Designing a minibinder against a CheW-like domain

The target is a CheW-like domain-containing protein from an unclassified Zetaproteobacteria organism. Its binding site is a largely hydrophobic patch of strands and loops, edged by polar side chains and exposed backbone.

Target sequence: MPVDKLHAIQTAKDALLLKGPEYDEYMRVVLNGQTFLIAVKDVLSVLRPVPLTHVPMAPDHLMGVANIRGQVFCLIDPGKILRIPAKRKEATAASRYLLLRHPRVHLGVWAEEVLDLHRVESDVVIEDEGLPFEQGKLATRHGMLPVLRVSALFD

Starting binder, 64 residues in three helices: MSEEENQEKTIELLDKFFPPPKNEEEYDKEIEAFKKDAKNFKSEYIRKFLSEFYERRRKRFKKR

All structures and binding effects here come from computation, not measurement. Each variant is built on the current lead and compared with it. Residues belong to the binder unless assigned to the target.

1. Problem: Is the Phe41Met, Phe49Ile variant predicted to bind less well than the starting design? Solution: No, better, and it becomes the current lead. Loop residue Met41 still meets target Thr53, and Ile49 in helix 3 still meets target Val72. Meanwhile Thr10 trades its hydrogen bond from the backbone of target His106 to that of Val72. Slimmer side chains may let the binder settle differently.

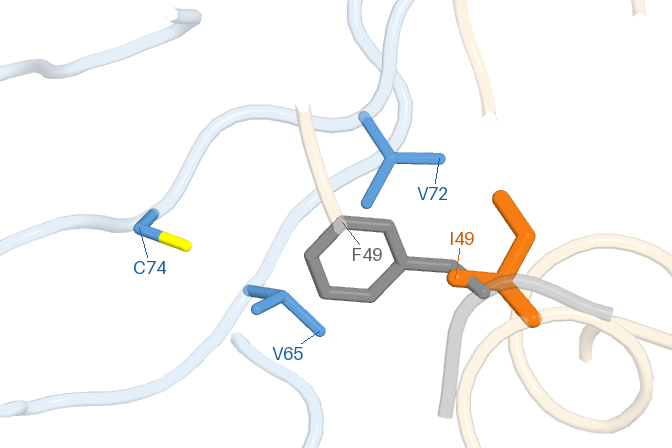
Phe49Ile near target Val65, Val72 and Cys74, with the old side chain gray, the new one orange and target residues blue. The close-ups each come from a single predicted structure, whose polar contacts are dashed; a bond that most other predictions lack is treated as absent in the text.

2. Problem: Are Asn6Leu and Glu12Lys, in helix 1, likely to reinforce the interaction? Solution: No, it is likely left as is, and the current lead stays. Position 6 only grazes the target either way. Lys12 gives up a salt bridge to target Arg104, which suggests that this exposed charge pair is dispensable.

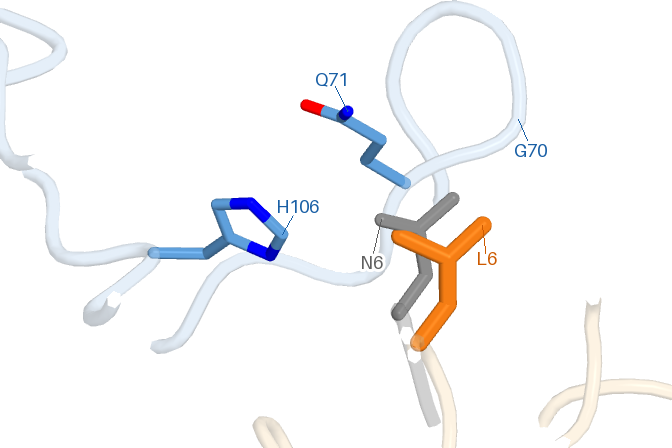
Asn6Leu near target Gly70, Gln71 and His106.

3. Problem: Do Lys9Met and Asp37Glu hurt predicted binding? Solution: No, they help, and both are carried forward. Met9 loses a hydrogen bond to the backbone of target Pro103 but still lies against target Arg104 and His106, now without a like charge. In helix 2, the longer Glu37 keeps target Pro56 and adds a hydrogen bond to target His54. Either could explain the gain.

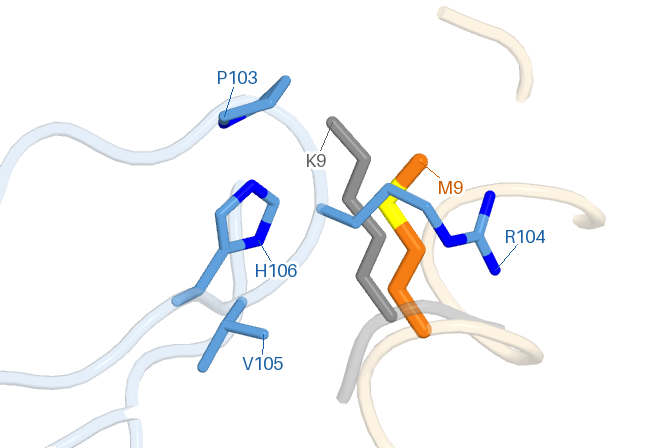
Lys9Met near target Pro103, Arg104, Val105 and His106.

4. Problem: With Glu30Asp and Glu37Asp, is the binder expected to hold on any differently? Solution: Yes, it loses hold, so neither is kept. Asp30 still touches target Met57. Asp37 keeps the hydrogen bond to target His54 but no longer nestles against it, so glutamate's extra carbon may matter.

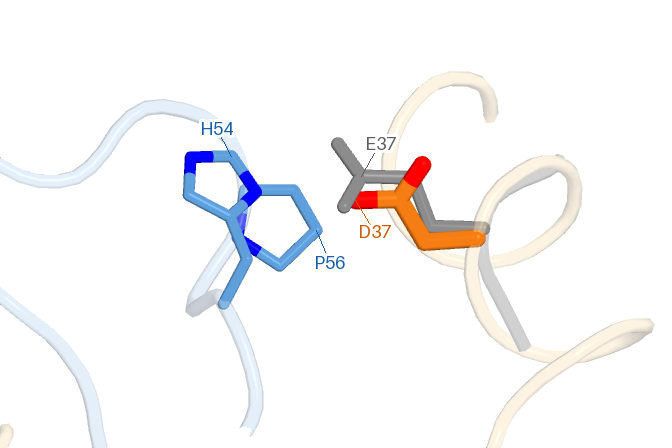
Glu37Asp near target His54 and Pro56.

5. Problem: Predict the direction in which Thr10Lys and Tyr45Lys shift affinity. Solution: Downward; affinity likely drops, and the current lead stays. Both lysines retain contact with target Val72. Lys10 adds hydrogen bonds to target Gln71 and His106, and Lys45 to the backbone of target Gly70, but Asn6 and Glu12 lose their polar links. Charges beside a hydrophobic patch may cost more than their bonds repay.

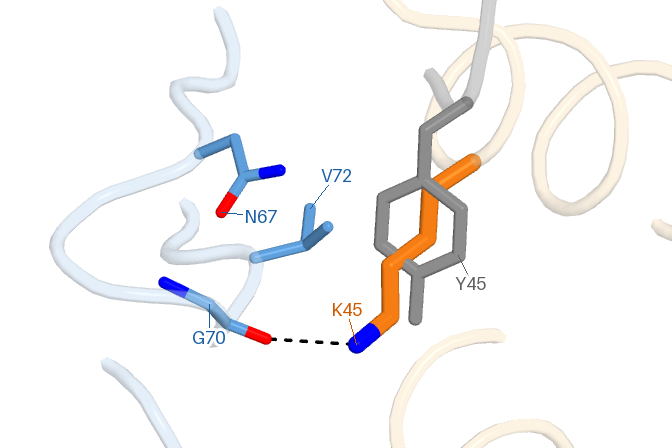
Tyr45Lys near target Asn67, Gly70 and Val72.

6. Problem: Is the Phe17Tyr, Phe18Tyr variant a predicted improvement? Solution: No, it is on par and is not adopted. Both rings, where helix 1 runs into a loop, stay on hydrophobic surface. Tyr17 adds a hydrogen bond to the backbone of target Leu153, and Tyr18 to that of target Pro56. Contacts lost by Asn6, Thr10 and Leu14 may offset these.

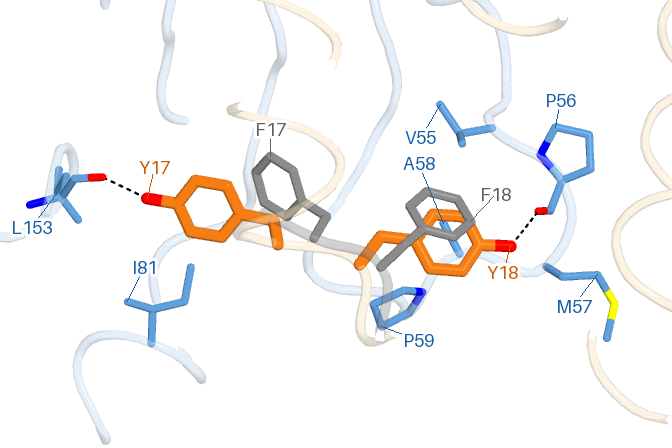
Phe17Tyr and Phe18Tyr near the target's Val55 to Pro59 loop, Ile81 and Leu153.

7. Problem: Is the Asn6Thr, Glu37Leu variant predicted to bind less well than the current lead? Solution: Yes, less well, and it is dropped. Thr6 touches target Val72 instead of hydrogen bonding to the backbone of target Gly70. Leu37 still meets target His54 and Pro56 but cannot hydrogen bond to the histidine, so length alone may not suffice there.

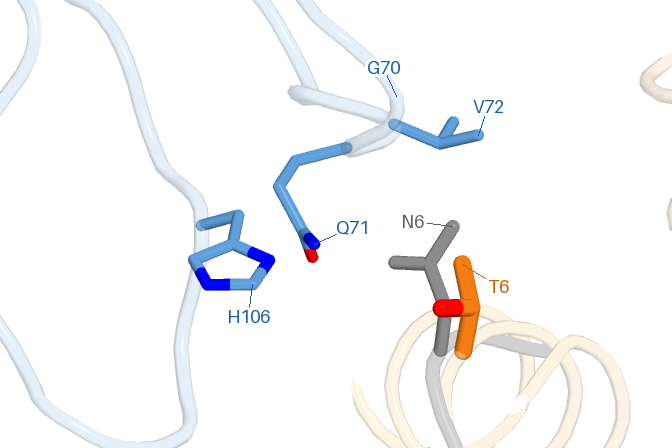
Asn6Thr near target Gly70, Gln71, Val72 and His106.

8. Problem: Are Leu14Tyr, Phe17Tyr and Leu50Trp likely to reinforce the interaction? Solution: No, it is likely undermined severely, and none is kept. The variant cannot be placed reliably on the target. Leu14 and Leu50 both rest on target Val55 in the current lead, and Tyr17 was tolerated earlier, so crowding around that valine is a plausible cause.

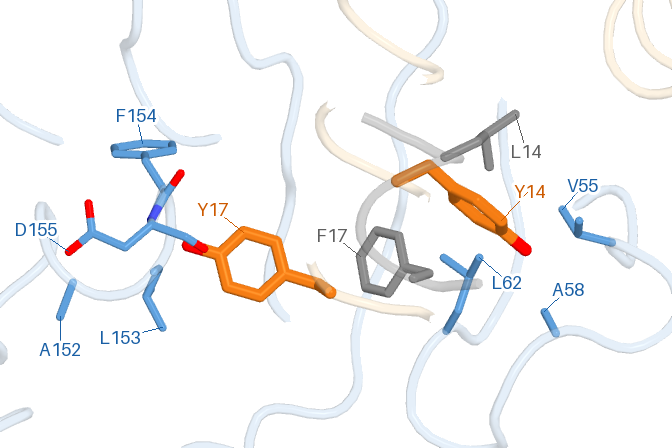
Phe17Tyr and Leu14Tyr laid onto the earlier design's pose, near target Val55, Ala58, Leu62 and Ala152 to Asp155.

9. Problem: Do Leu14Val and Ala33Leu hurt predicted binding? Solution: Yes, badly, and the current lead stays. The shorter Val14 scarcely reaches target Val55 and Cys74, which leucine covered, while Leu33 meets target Met57 just as alanine did. A gap at 14, excess bulk at 33, or both may be responsible.

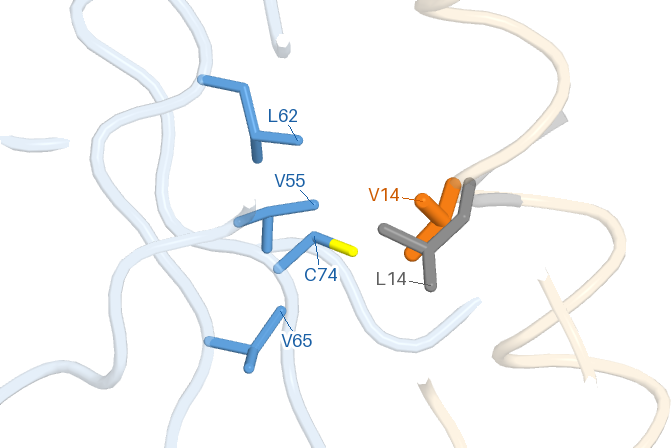
Leu14Val near target Val55, Leu62, Val65 and Cys74.

10. Problem: With Glu12Arg, Phe17Tyr and Tyr45Leu, is the binder expected to hold on any differently? Solution: Not really, so none is kept. Arg12 loses the salt bridge to target Arg104 and finds no stable partner. Tyr17 again bonds to the backbone of target Leu153, and Leu45 covers target Val72 as tyrosine did, suggesting that position 45 need not be aromatic.

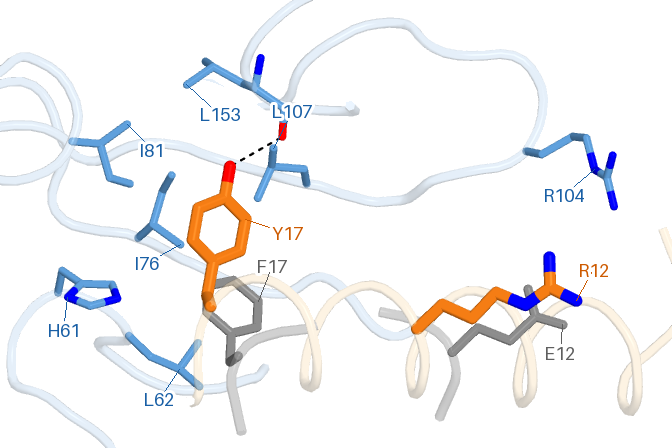
Phe17Tyr and Glu12Arg near target His61, Leu62, Ile76, Ile81, Arg104, Leu107 and Leu153.

11. Problem: Predict the direction in which Glu12Arg, Lys16Glu and Tyr54Phe shift affinity. Solution: Neither; affinity is likely unchanged, and the current lead stays. Arg12 now lies along target Arg104 and Val105 and bonds to the Arg104 backbone, despite the like charge. Positions 16 and 54 lose hydrogen bonds to the backbone of target Phe154 and Pro56, respectively. Gains and losses may cancel.

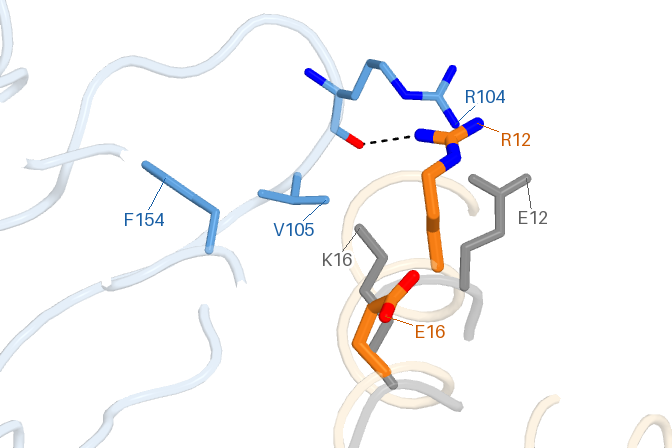
Glu12Arg and Lys16Glu near target Arg104, Val105 and Phe154.

12. Problem: Is the Asn6Leu, Phe18Pro, Glu37Asp variant a predicted improvement? Solution: No, it is a large step backward and is discarded. No trustworthy binding arrangement emerges. Proline removes the ring covering target Val55, Met57 and Ala58 and constrains the backbone, making it the main suspect, though Asp37 also featured in an earlier loss.

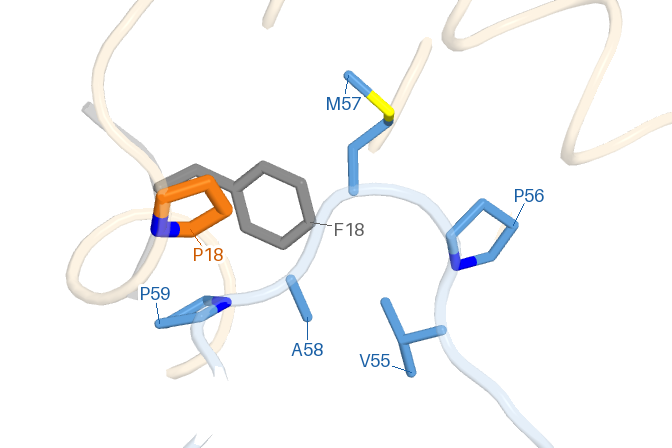
Phe18Pro near the target's Val55 to Pro59 loop.

13. Problem: Is the Asn6Phe, Thr10Leu, Phe17Met variant predicted to bind less well than the current lead? Solution: Yes, far less well, and it is dropped. Phe6 loses the hydrogen bond to target Gly70 while touching more surface, and Leu10 stays on target Val72. Met17 loses target Pro59 and His61, so a flexible chain may be a poor replacement for the ring.

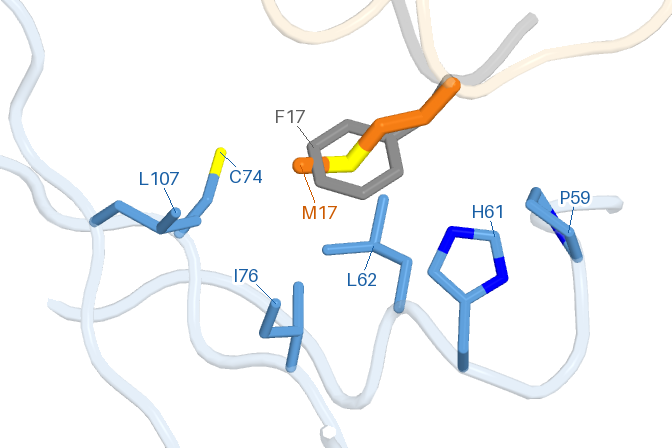
Phe17Met near target Pro59, His61, Leu62, Cys74, Ile76 and Leu107.

14. Problem: Are Lys16Tyr and Ala33Ile likely to reinforce the interaction? Solution: No, it is likely much undermined, and neither is kept. Position 16 shifts its backbone partner from target Phe154 to Asp155, and Ile33 still meets target Met57. These contacts hardly explain the drop, but enlarging Ala33 has again accompanied a large loss.

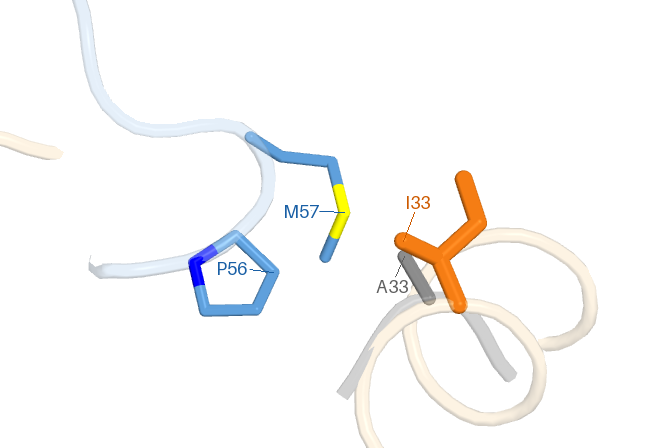
Ala33Ile near target Pro56 and Met57.

15. Problem: Do Glu12Arg, Leu13Ala and Phe18Tyr hurt predicted binding? Solution: No, they help, giving a new current lead. Ala13 keeps target Cys74 but vacates Val105, which Arg12 and Met9 now touch. Arg12 bonds to the backbone of target Arg104, and Met9 pairs backbone to backbone with target His106. Tyr18 extends to target Pro59 and Leu62 and bonds to the Pro56 backbone. Arg12 and Tyr18 appeared earlier without net gain, so alanine may let helix 1 settle closer, though no variant isolates it.

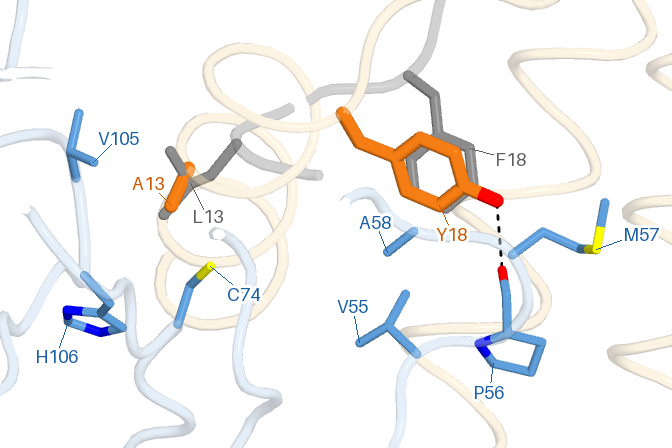
Phe18Tyr and Leu13Ala near target Val55 to Ala58, Cys74, Val105 and His106.

16. Problem: With Ala13Met and Ile49Asp, is the binder expected to hold on any differently? Solution: Yes, it loses hold, and the current lead stays. Met13 reaches beyond target Cys74 to Val105 and Leu107, but Arg12, Leu14 and Phe17 lose contacts. Asp49 puts a charge beside target Val72 and largely withdraws from it. Either change could be costly.

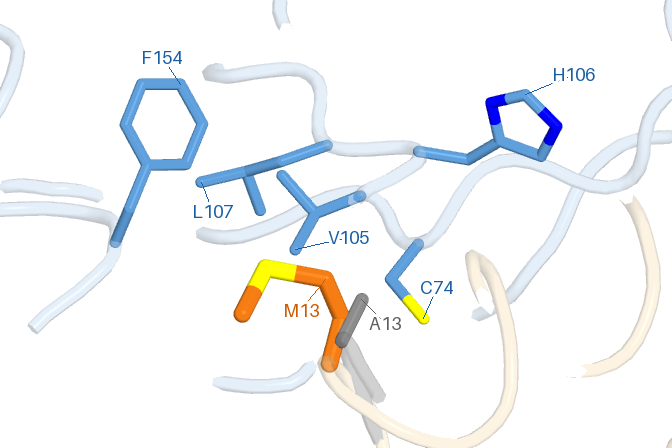
Ala13Met near target Cys74, Val105, His106, Leu107 and Phe154.

17. Problem: Predict the direction in which Leu14Lys, Pro19Met and Phe34Tyr shift affinity. Solution: Sharply downward, so none is kept. The model finds no dependable way to seat this variant. Leu14 sits against target Val55 and Leu62, where burying a charge would probably be expensive. Pro19 and Phe34, which touch target Pro59 and Pro56, may also matter.

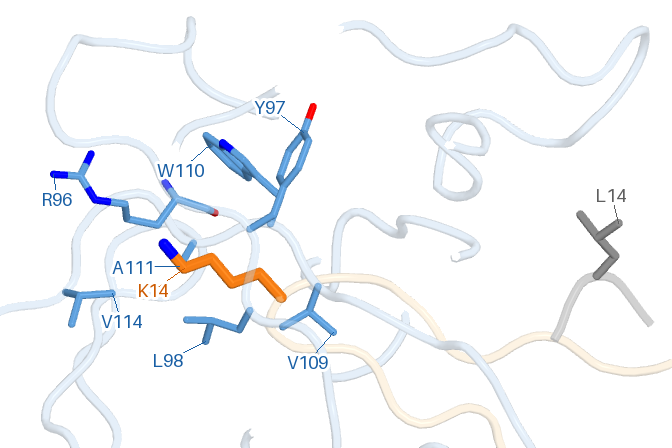
Leu14Lys laid onto the earlier design's pose, with target Arg96 to Leu98, Val109 to Ala111 and Val114.

18. Problem: Is the Asn6Leu, Met9Ser variant a predicted improvement? Solution: No, it is on par and is not adopted. Leu6 exchanges a hydrogen bond to target His106 for contact with target Gln71. Ser9 preserves the backbone pairing with target His106 and bonds to the Arg104 backbone, suggesting that methionine itself is not essential.

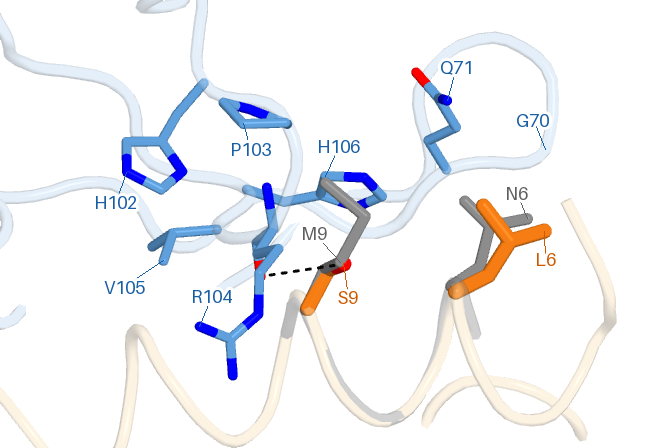
Met9Ser and Asn6Leu near target Gly70, Gln71 and His102 to His106.

19. Problem: Is the Thr10Glu, Phe17Met variant predicted to bind less well than the current lead? Solution: Yes, far less well, and it is dropped. Glu10 keeps the hydrogen bond to the backbone of target Val72, but Met17 loses target His61, Ile81 and Leu107. Leu14's packing and Met9's backbone pairing also go. The missing ring is a likely cause, although both Met17 variants also alter Thr10.

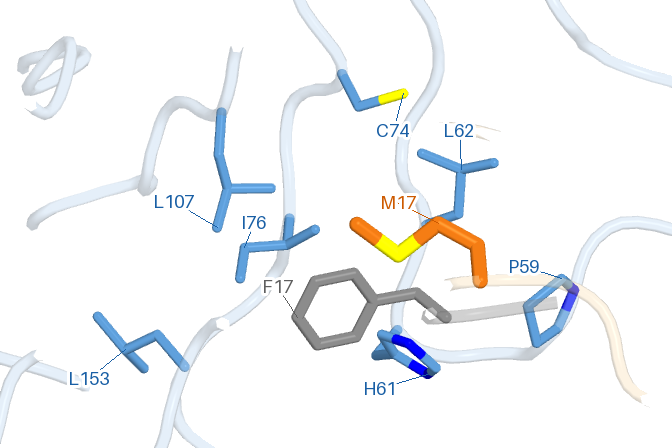
Phe17Met near target Pro59, His61, Leu62, Cys74, Ile76, Leu107 and Leu153.

The best design is variant 15, confidently modelled and predicted to bind far better than the start. It carries Lys9Met, Glu12Arg, Leu13Ala, Phe18Tyr, Asp37Glu, Phe41Met and Phe49Ile.

Final sequence: MSEEENQEMTIRALDKFYPPPKNEEEYDKEIEAFKKEAKNMKSEYIRKILSEFYERRRKRFKKR

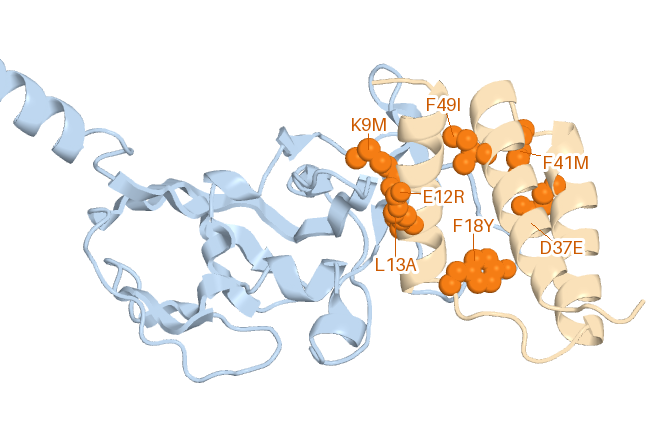
The final complex, target pale blue and binder pale orange, with side chains that differ from the start as orange spheres.

What does this target want? The predictions favor a closely fitted hydrophobic center: leucine at 14 against target Val55 and Leu62, an aromatic ring at 17 against target His61, Ile76 and Ile81, and another at 18 along the target's Val55 to Pro59 loop. Around it they favor threonine at 10, alanine at 13 and 33, and nonpolar side chains at 45 and 49 over target Val72. At the rim, they favor glutamate at 37 for target His54 and hydrogen bonds to the backbone of target Pro56, Arg104 and His106. Positions 6, 9 and 12 appear more forgiving.

Because substitutions came in groups, the warnings are inferences. The predictions argue against resizing Leu14, removing either ring, enlarging positions 10, 33 or 50, and placing charges against the hydrophobic patch, even when a new hydrogen bond comes with them.